# Side-chain changes in a minibinder for a GerMN domain-containing protein

The binder covers a largely helical face of its target, a GerMN domain-containing protein. Aromatic and aliphatic side chains alternate with small residues across this surface, and the bordering loops add charges and exposed backbone.

Target sequence: MAQLGVLLQVPGGRQEMQRKLNADLTVNNQSIELNPFAQEFLARTVLGGISSLRGAENIRDLELYVERGDVKLVVNGEELPLTPFPRDIITSTIVGLVSSLKGVGKIDSLKISISAQ

The 72-residue binder meets it with an N-terminal loop, two helices and the loop between them.

Starting sequence: SPAGFMDPGLSAEQNWRELLRLIERLIANLERFRGGTGEEDARRLIQYFIDVFEIAREIVEEQAEIAKIAEQ

All structures and binding effects here come from computation, and none is measured. Each round makes one change to the parent, the best binder design so far.

## Round 1: Asp41 to Asn

Swap Asp41 to Asn and the binder is predicted to bind about as well as the parent, so Asp41 stays. Either residue, in helix 2, touches target Leu53 and hydrogen-bonds to the backbone of target Arg54, which suggests the charge is dispensable.

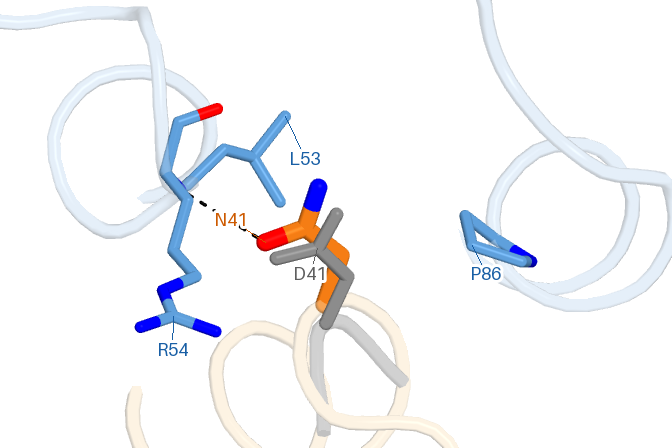
Asp41 (gray) to Asn (orange), with target Leu53, Arg54 and Pro86 in blue. These views use one predicted model apiece and draw its polar contacts as dashes; the text goes by what most predictions agree on, which may be fewer bonds.

## Round 2: Phe33 to Gln

The Phe33 to Gln variant is predicted to bind better and becomes the parent. In helix 1, the phenylalanine lies against target Phe85, Asp88, Ile89 and Ser92. Glutamine leaves Asp88, keeps Phe85 and Ile89, and hydrogen-bonds to Ser92. An amide probably suits this partly polar patch better than a ring does.

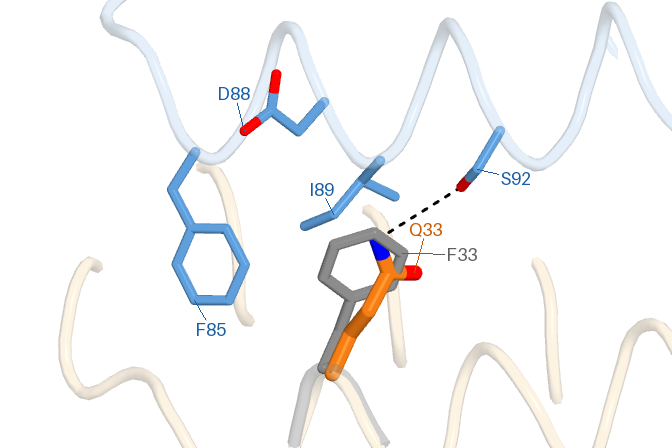
Phe33 to Gln, with target Phe85, Asp88, Ile89 and Ser92.

## Round 3: Phe5 to Leu

The model suggests that Phe5 to Leu lowers affinity. From the N-terminal loop, the ring reaches into a pocket formed by target Phe37, Ala38, Phe41, Leu97, Ser100 and Leu101. Leucine retains only Phe37, Phe41 and Leu101, apparently underfilling the space.

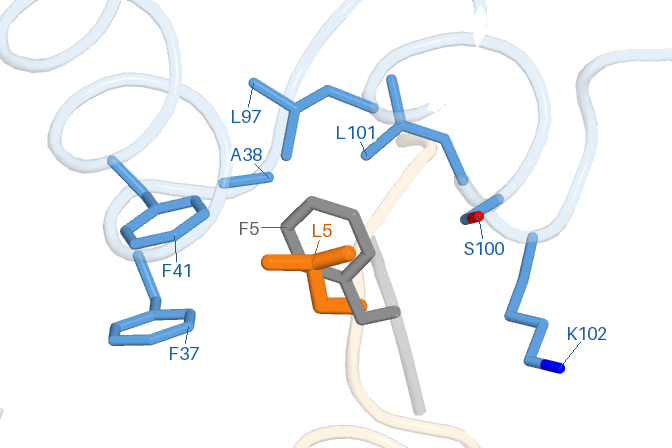
Phe5 to Leu, with target Phe37, Ala38, Phe41, Leu97, Ser100 and Leu101.

## Round 4: Met6 to Phe

According to the model, Met6 to Phe greatly strengthens the interface, and the change is carried forward. Both versions of this loop residue only graze target Lys102. Binder Ala56 gains contact with target Phe41, but the contacts do not explain so large an effect.

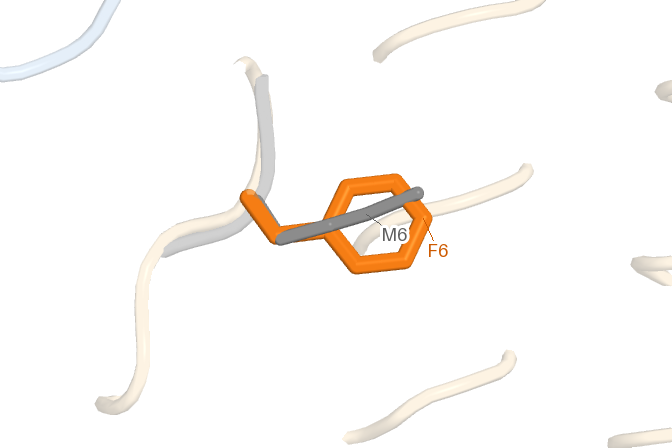
Met6 to Phe, with no target residue near enough to draw.

## Round 5: Glu39 to Trp

For Glu39 to Trp, the computed verdict is destabilizing for binding. Between the helices, glutamate hydrogen-bonds to target Thr83 and rests on target Pro86. Tryptophan gives up both for contact with target Phe85, which seems a poor exchange.

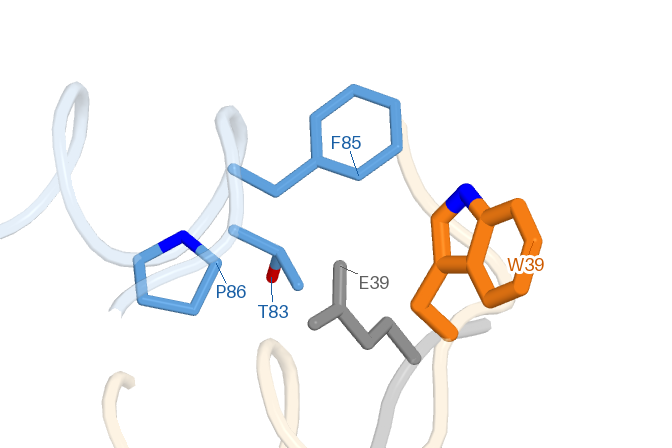
Glu39 to Trp, with target Thr83, Phe85 and Pro86.

## Round 6: Ile59 to Val

Change Ile59 to Val and predicted binding stays about level, leaving the parent in place. Both residues reach target Leu4 and Leu7 from helix 2, so isoleucine's extra carbon appears to add little.

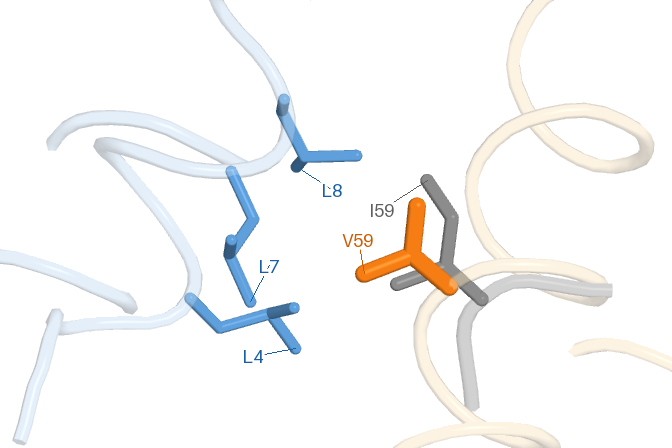
Ile59 to Val, with target Leu4, Leu7 and Leu8.

## Round 7: Leu19 to Asn

The Leu19 to Asn variant shows no clear predicted gain or loss and is not kept. Leucine in helix 1 contacts target Phe37, whereas asparagine just brushes target Lys102. Nearby packing rearranges, and new contacts, such as binder Val52 with target Phe41, may offset the losses.

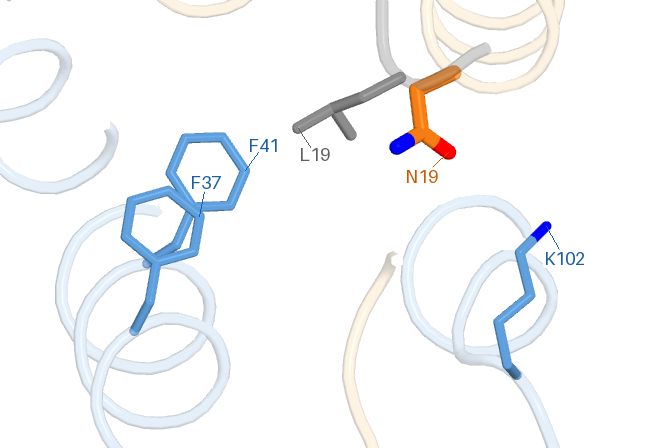
Leu19 to Asn, with target Phe37, Phe41 and Lys102.

## Round 8: Ala3 to Trp

Modelling suggests that Ala3 to Trp leaves affinity far lower. The loop keeps its backbone hydrogen bonds to target Glu33 and Asn35, and the indole adds contacts with target Ile32, Gly103 and Val104. Binder Pro2 loses target Leu34, hinting that the bulk shifts the loop, though this hardly explains the size of the drop.

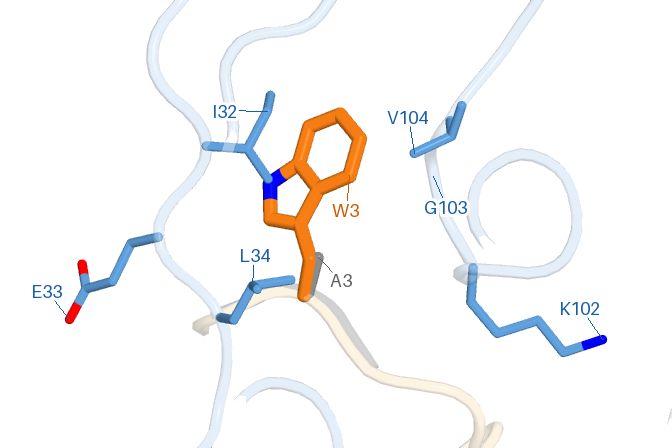
Ala3 to Trp, with target Ile32, Glu33, Gly103 and Val104.

## Round 9: Pro2 to Trp

The model says Pro2 to Trp sharply weakens the interface. Proline lies along target Glu33, Leu34 and Asn35. Tryptophan keeps these, reaches target Pro36 and hydrogen-bonds to Glu33. Contacts do not account for the result; proline's rigidity may help hold the loop in shape.

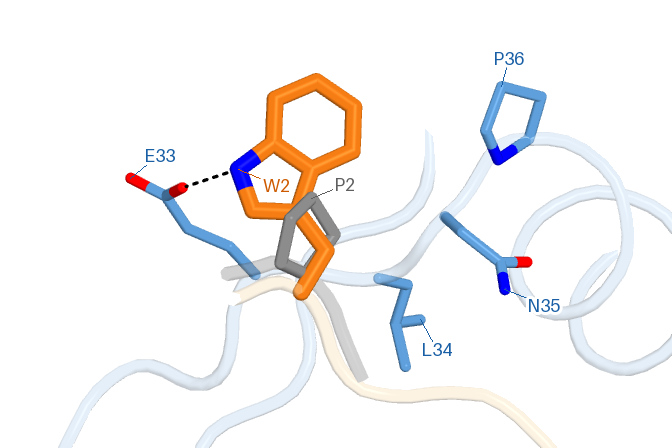
Pro2 to Trp, with target Glu33, Leu34, Asn35 and Pro36.

## Round 10: Phe5 to Met

Phe5 to Met is computed to be strongly destabilizing for binding. Methionine still meets target Phe37, Phe41 and Leu97 but misses Ala38, Ser100 and Leu101. As with leucine, hydrophobicity alone seems unable to replace the broad, flat ring.

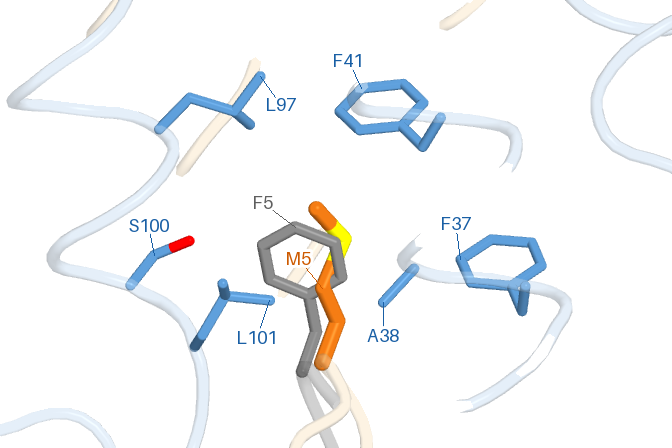
Phe5 to Met, with target Phe37, Ala38, Phe41, Leu97, Ser100 and Leu101.

## Round 11: Gly4 to Asn

Switch Gly4 to Asn and expected binding ends up much weaker. The backbone hydrogen bond to target Lys102 survives, and the new side chain touches and hydrogen-bonds to target Asn35. The cost may lie in loop geometry, since glycine allows tight approaches and unusual backbone angles.

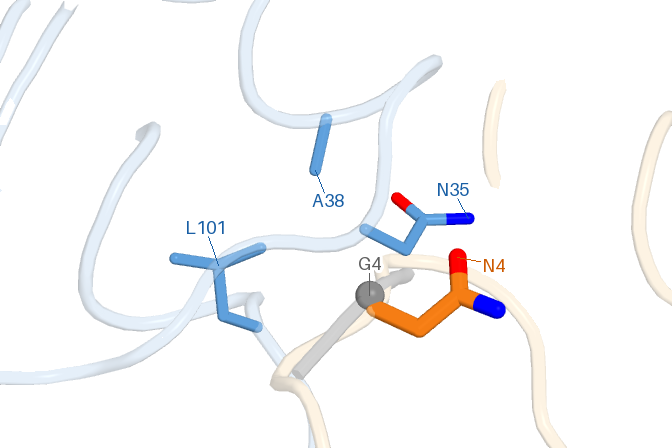
Gly4 to Asn, with target Asn35, Ala38 and Leu101.

## Round 12: Gly4 to Asp

The Gly4 to Asp variant is dropped, with far worse predicted binding. Like asparagine, aspartate keeps the bond to target Lys102 and adds one to target Asn35. Neutral and charged versions both suffer, pointing to the loss of glycine more than to charge.

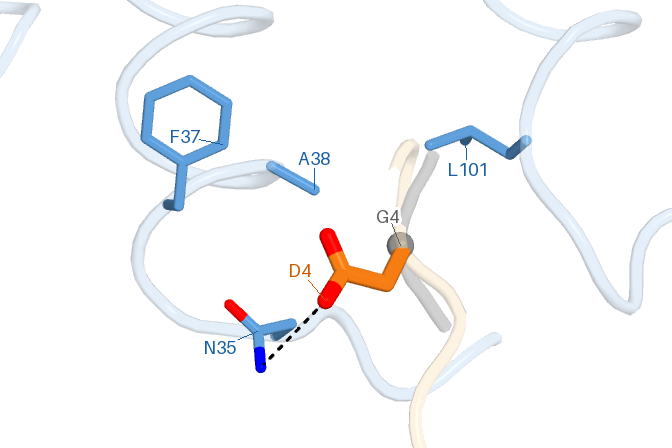
Gly4 to Asp, with target Asn35, Phe37, Ala38 and Leu101.

## Round 13: Leu45 to Trp

The model suggests that Leu45 to Trp cuts affinity steeply. Leucine in helix 2 nestles among target Gly49, Leu53, Pro86, Ile89 and Ile90. Tryptophan hydrogen-bonds to target Ser52 but leaves Gly49, while binder Glu39 loses target Thr83 and Pro86. The indole is probably too large for this hollow.

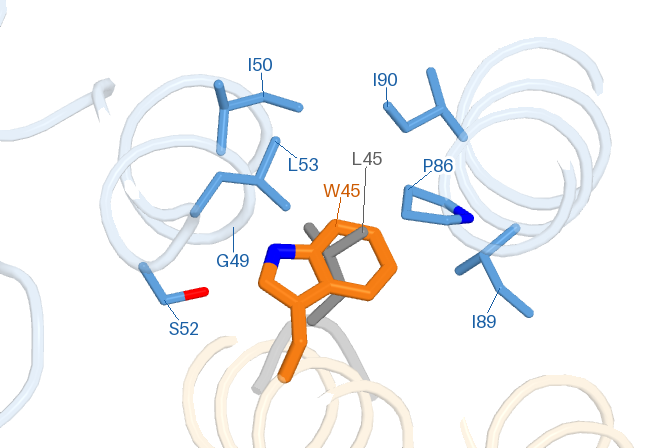
Leu45 to Trp, with target Gly49, Ser52, Leu53, Pro86, Ile89 and Ile90.

## Round 14: Phe5 to Lys

In the model, Phe5 to Lys severely weakens the interface. Lysine abandons the pocket's hydrophobic residues and hydrogen-bonds to the target backbone at Ser99, Ser100 and Val104. Binder Pro2 also comes away from target Glu33, Leu34 and Asn35. The cost of burying a charge likely displaces the loop.

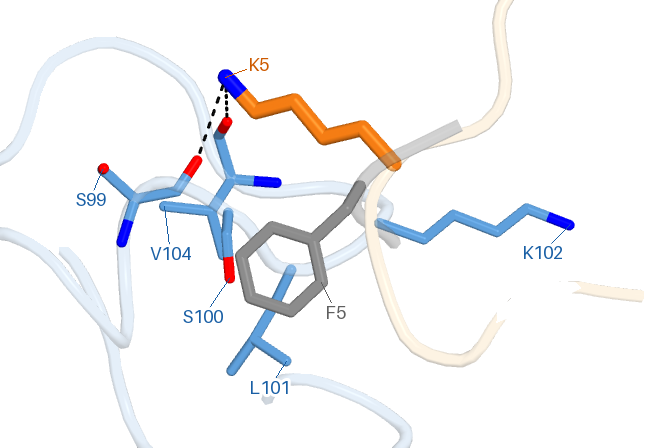
Phe5 to Lys, with the old binder laid onto the new pose beside target Ser99, Ser100 and Val104.

## Round 15: Leu22 to Phe

For Leu22 to Phe, the predicted verdict is strongly destabilizing for binding. Leucine in helix 1 touches target Ser100, and phenylalanine extends to target Gly96 and Leu97 as well. However, binder Trp16 and Leu19 both lose target Phe37, suggesting that the ring pushes the helix out of position.

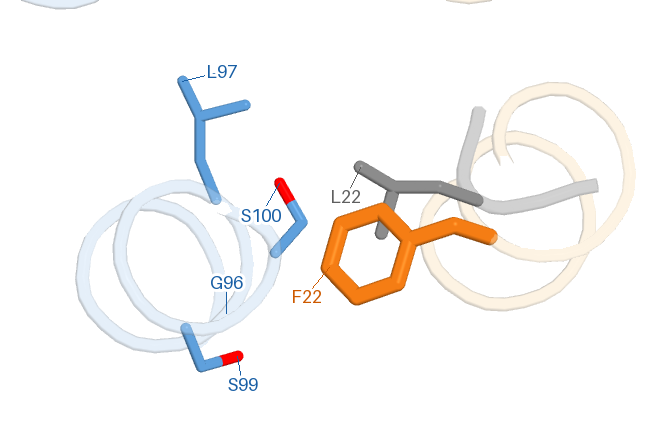
Leu22 to Phe, with target Gly96, Leu97 and Ser100.

## Round 16: Tyr48 to Ala

Change Tyr48 to Ala and the design is predicted to bind more strongly, becoming the parent. Tyrosine in helix 2 covers target Val10, Gly48 and Gly49, while alanine touches only Gly49. The backbone of binder Arg44 gains a hydrogen bond to target Ser52, so the small side chain may let the helix settle closer.

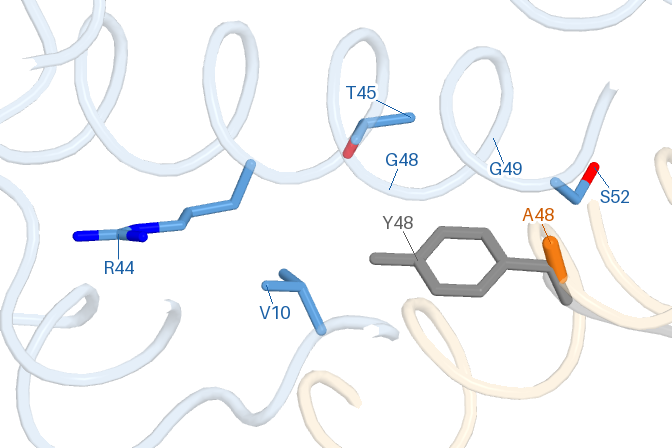
Tyr48 to Ala, with target Val10, Gly48, Gly49 and Ser52.

## Round 17: Leu45 to Asn

Modelling suggests that Leu45 to Asn reduces affinity. Asparagine keeps target Leu53 and hydrogen-bonds to target Ser52 and the Gly49 backbone, but sheds leucine's contacts with target Ile50, Pro86, Ile89 and Ile90. Binder Asn29 and Glu39 also lose hydrogen bonds to the target. The new polar contacts apparently cannot replace the hydrophobic packing.

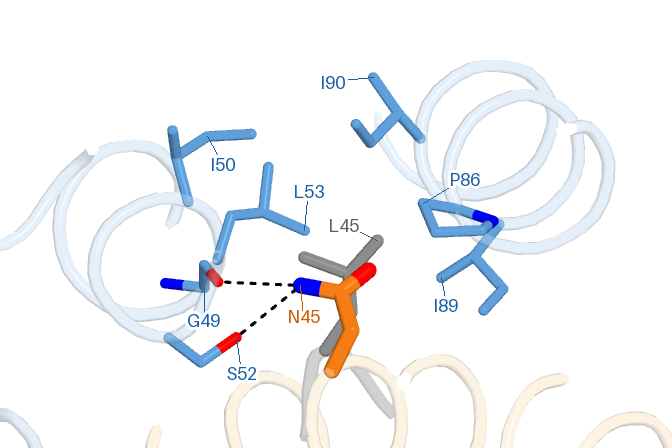
Leu45 to Asn, with target Gly49, Ile50, Ser52, Leu53, Pro86, Ile89 and Ile90.

## The final design

The best design combines Met6 to Phe, Phe33 to Gln and Tyr48 to Ala. It is predicted to bind far better than the start, and its interface is modelled with confidence.

Final sequence: SPAGFFDPGLSAEQNWRELLRLIERLIANLERQRGGTGEEDARRLIQAFIDVFEIAREIVEEQAEIAKIAEQ

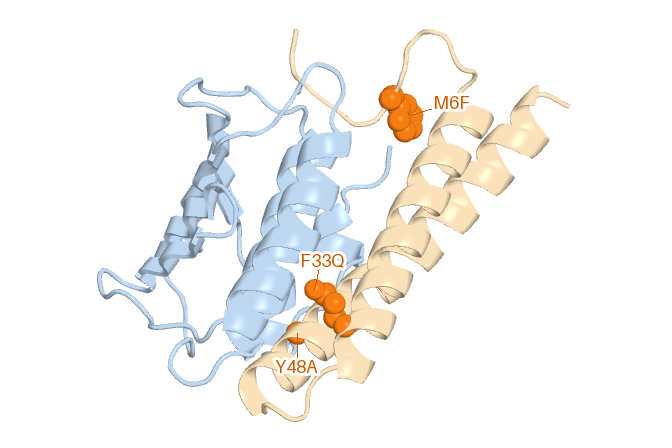
The final complex, with the target pale blue, the binder pale orange and the changed side chains as orange spheres.

## What this target wants from a binder

The predictions favor a compact N-terminal loop, with binder Pro2, Ala3 and Gly4 presenting backbone to target Glu33, Asn35 and Lys102. Binder Phe5 fills the adjacent hydrophobic pocket, where leucine, methionine and lysine all fall short. Phenylalanine is also preferred to methionine at binder position 6, for unclear reasons.

Further along the binder, they favor leucine at 22 and 45, alanine at 48 against the target's glycine-rich helix surface, and hydrogen bonds from Gln33 and Glu39 to target Ser92 and Thr83, respectively. Binder positions 19, 41 and 59 each tolerate the one alternative tried.

The predictions argue against added bulk at binder positions 2, 3, 4, 22, 39 and 45, and against polar side chains at 5 and 45, even where these make new contacts.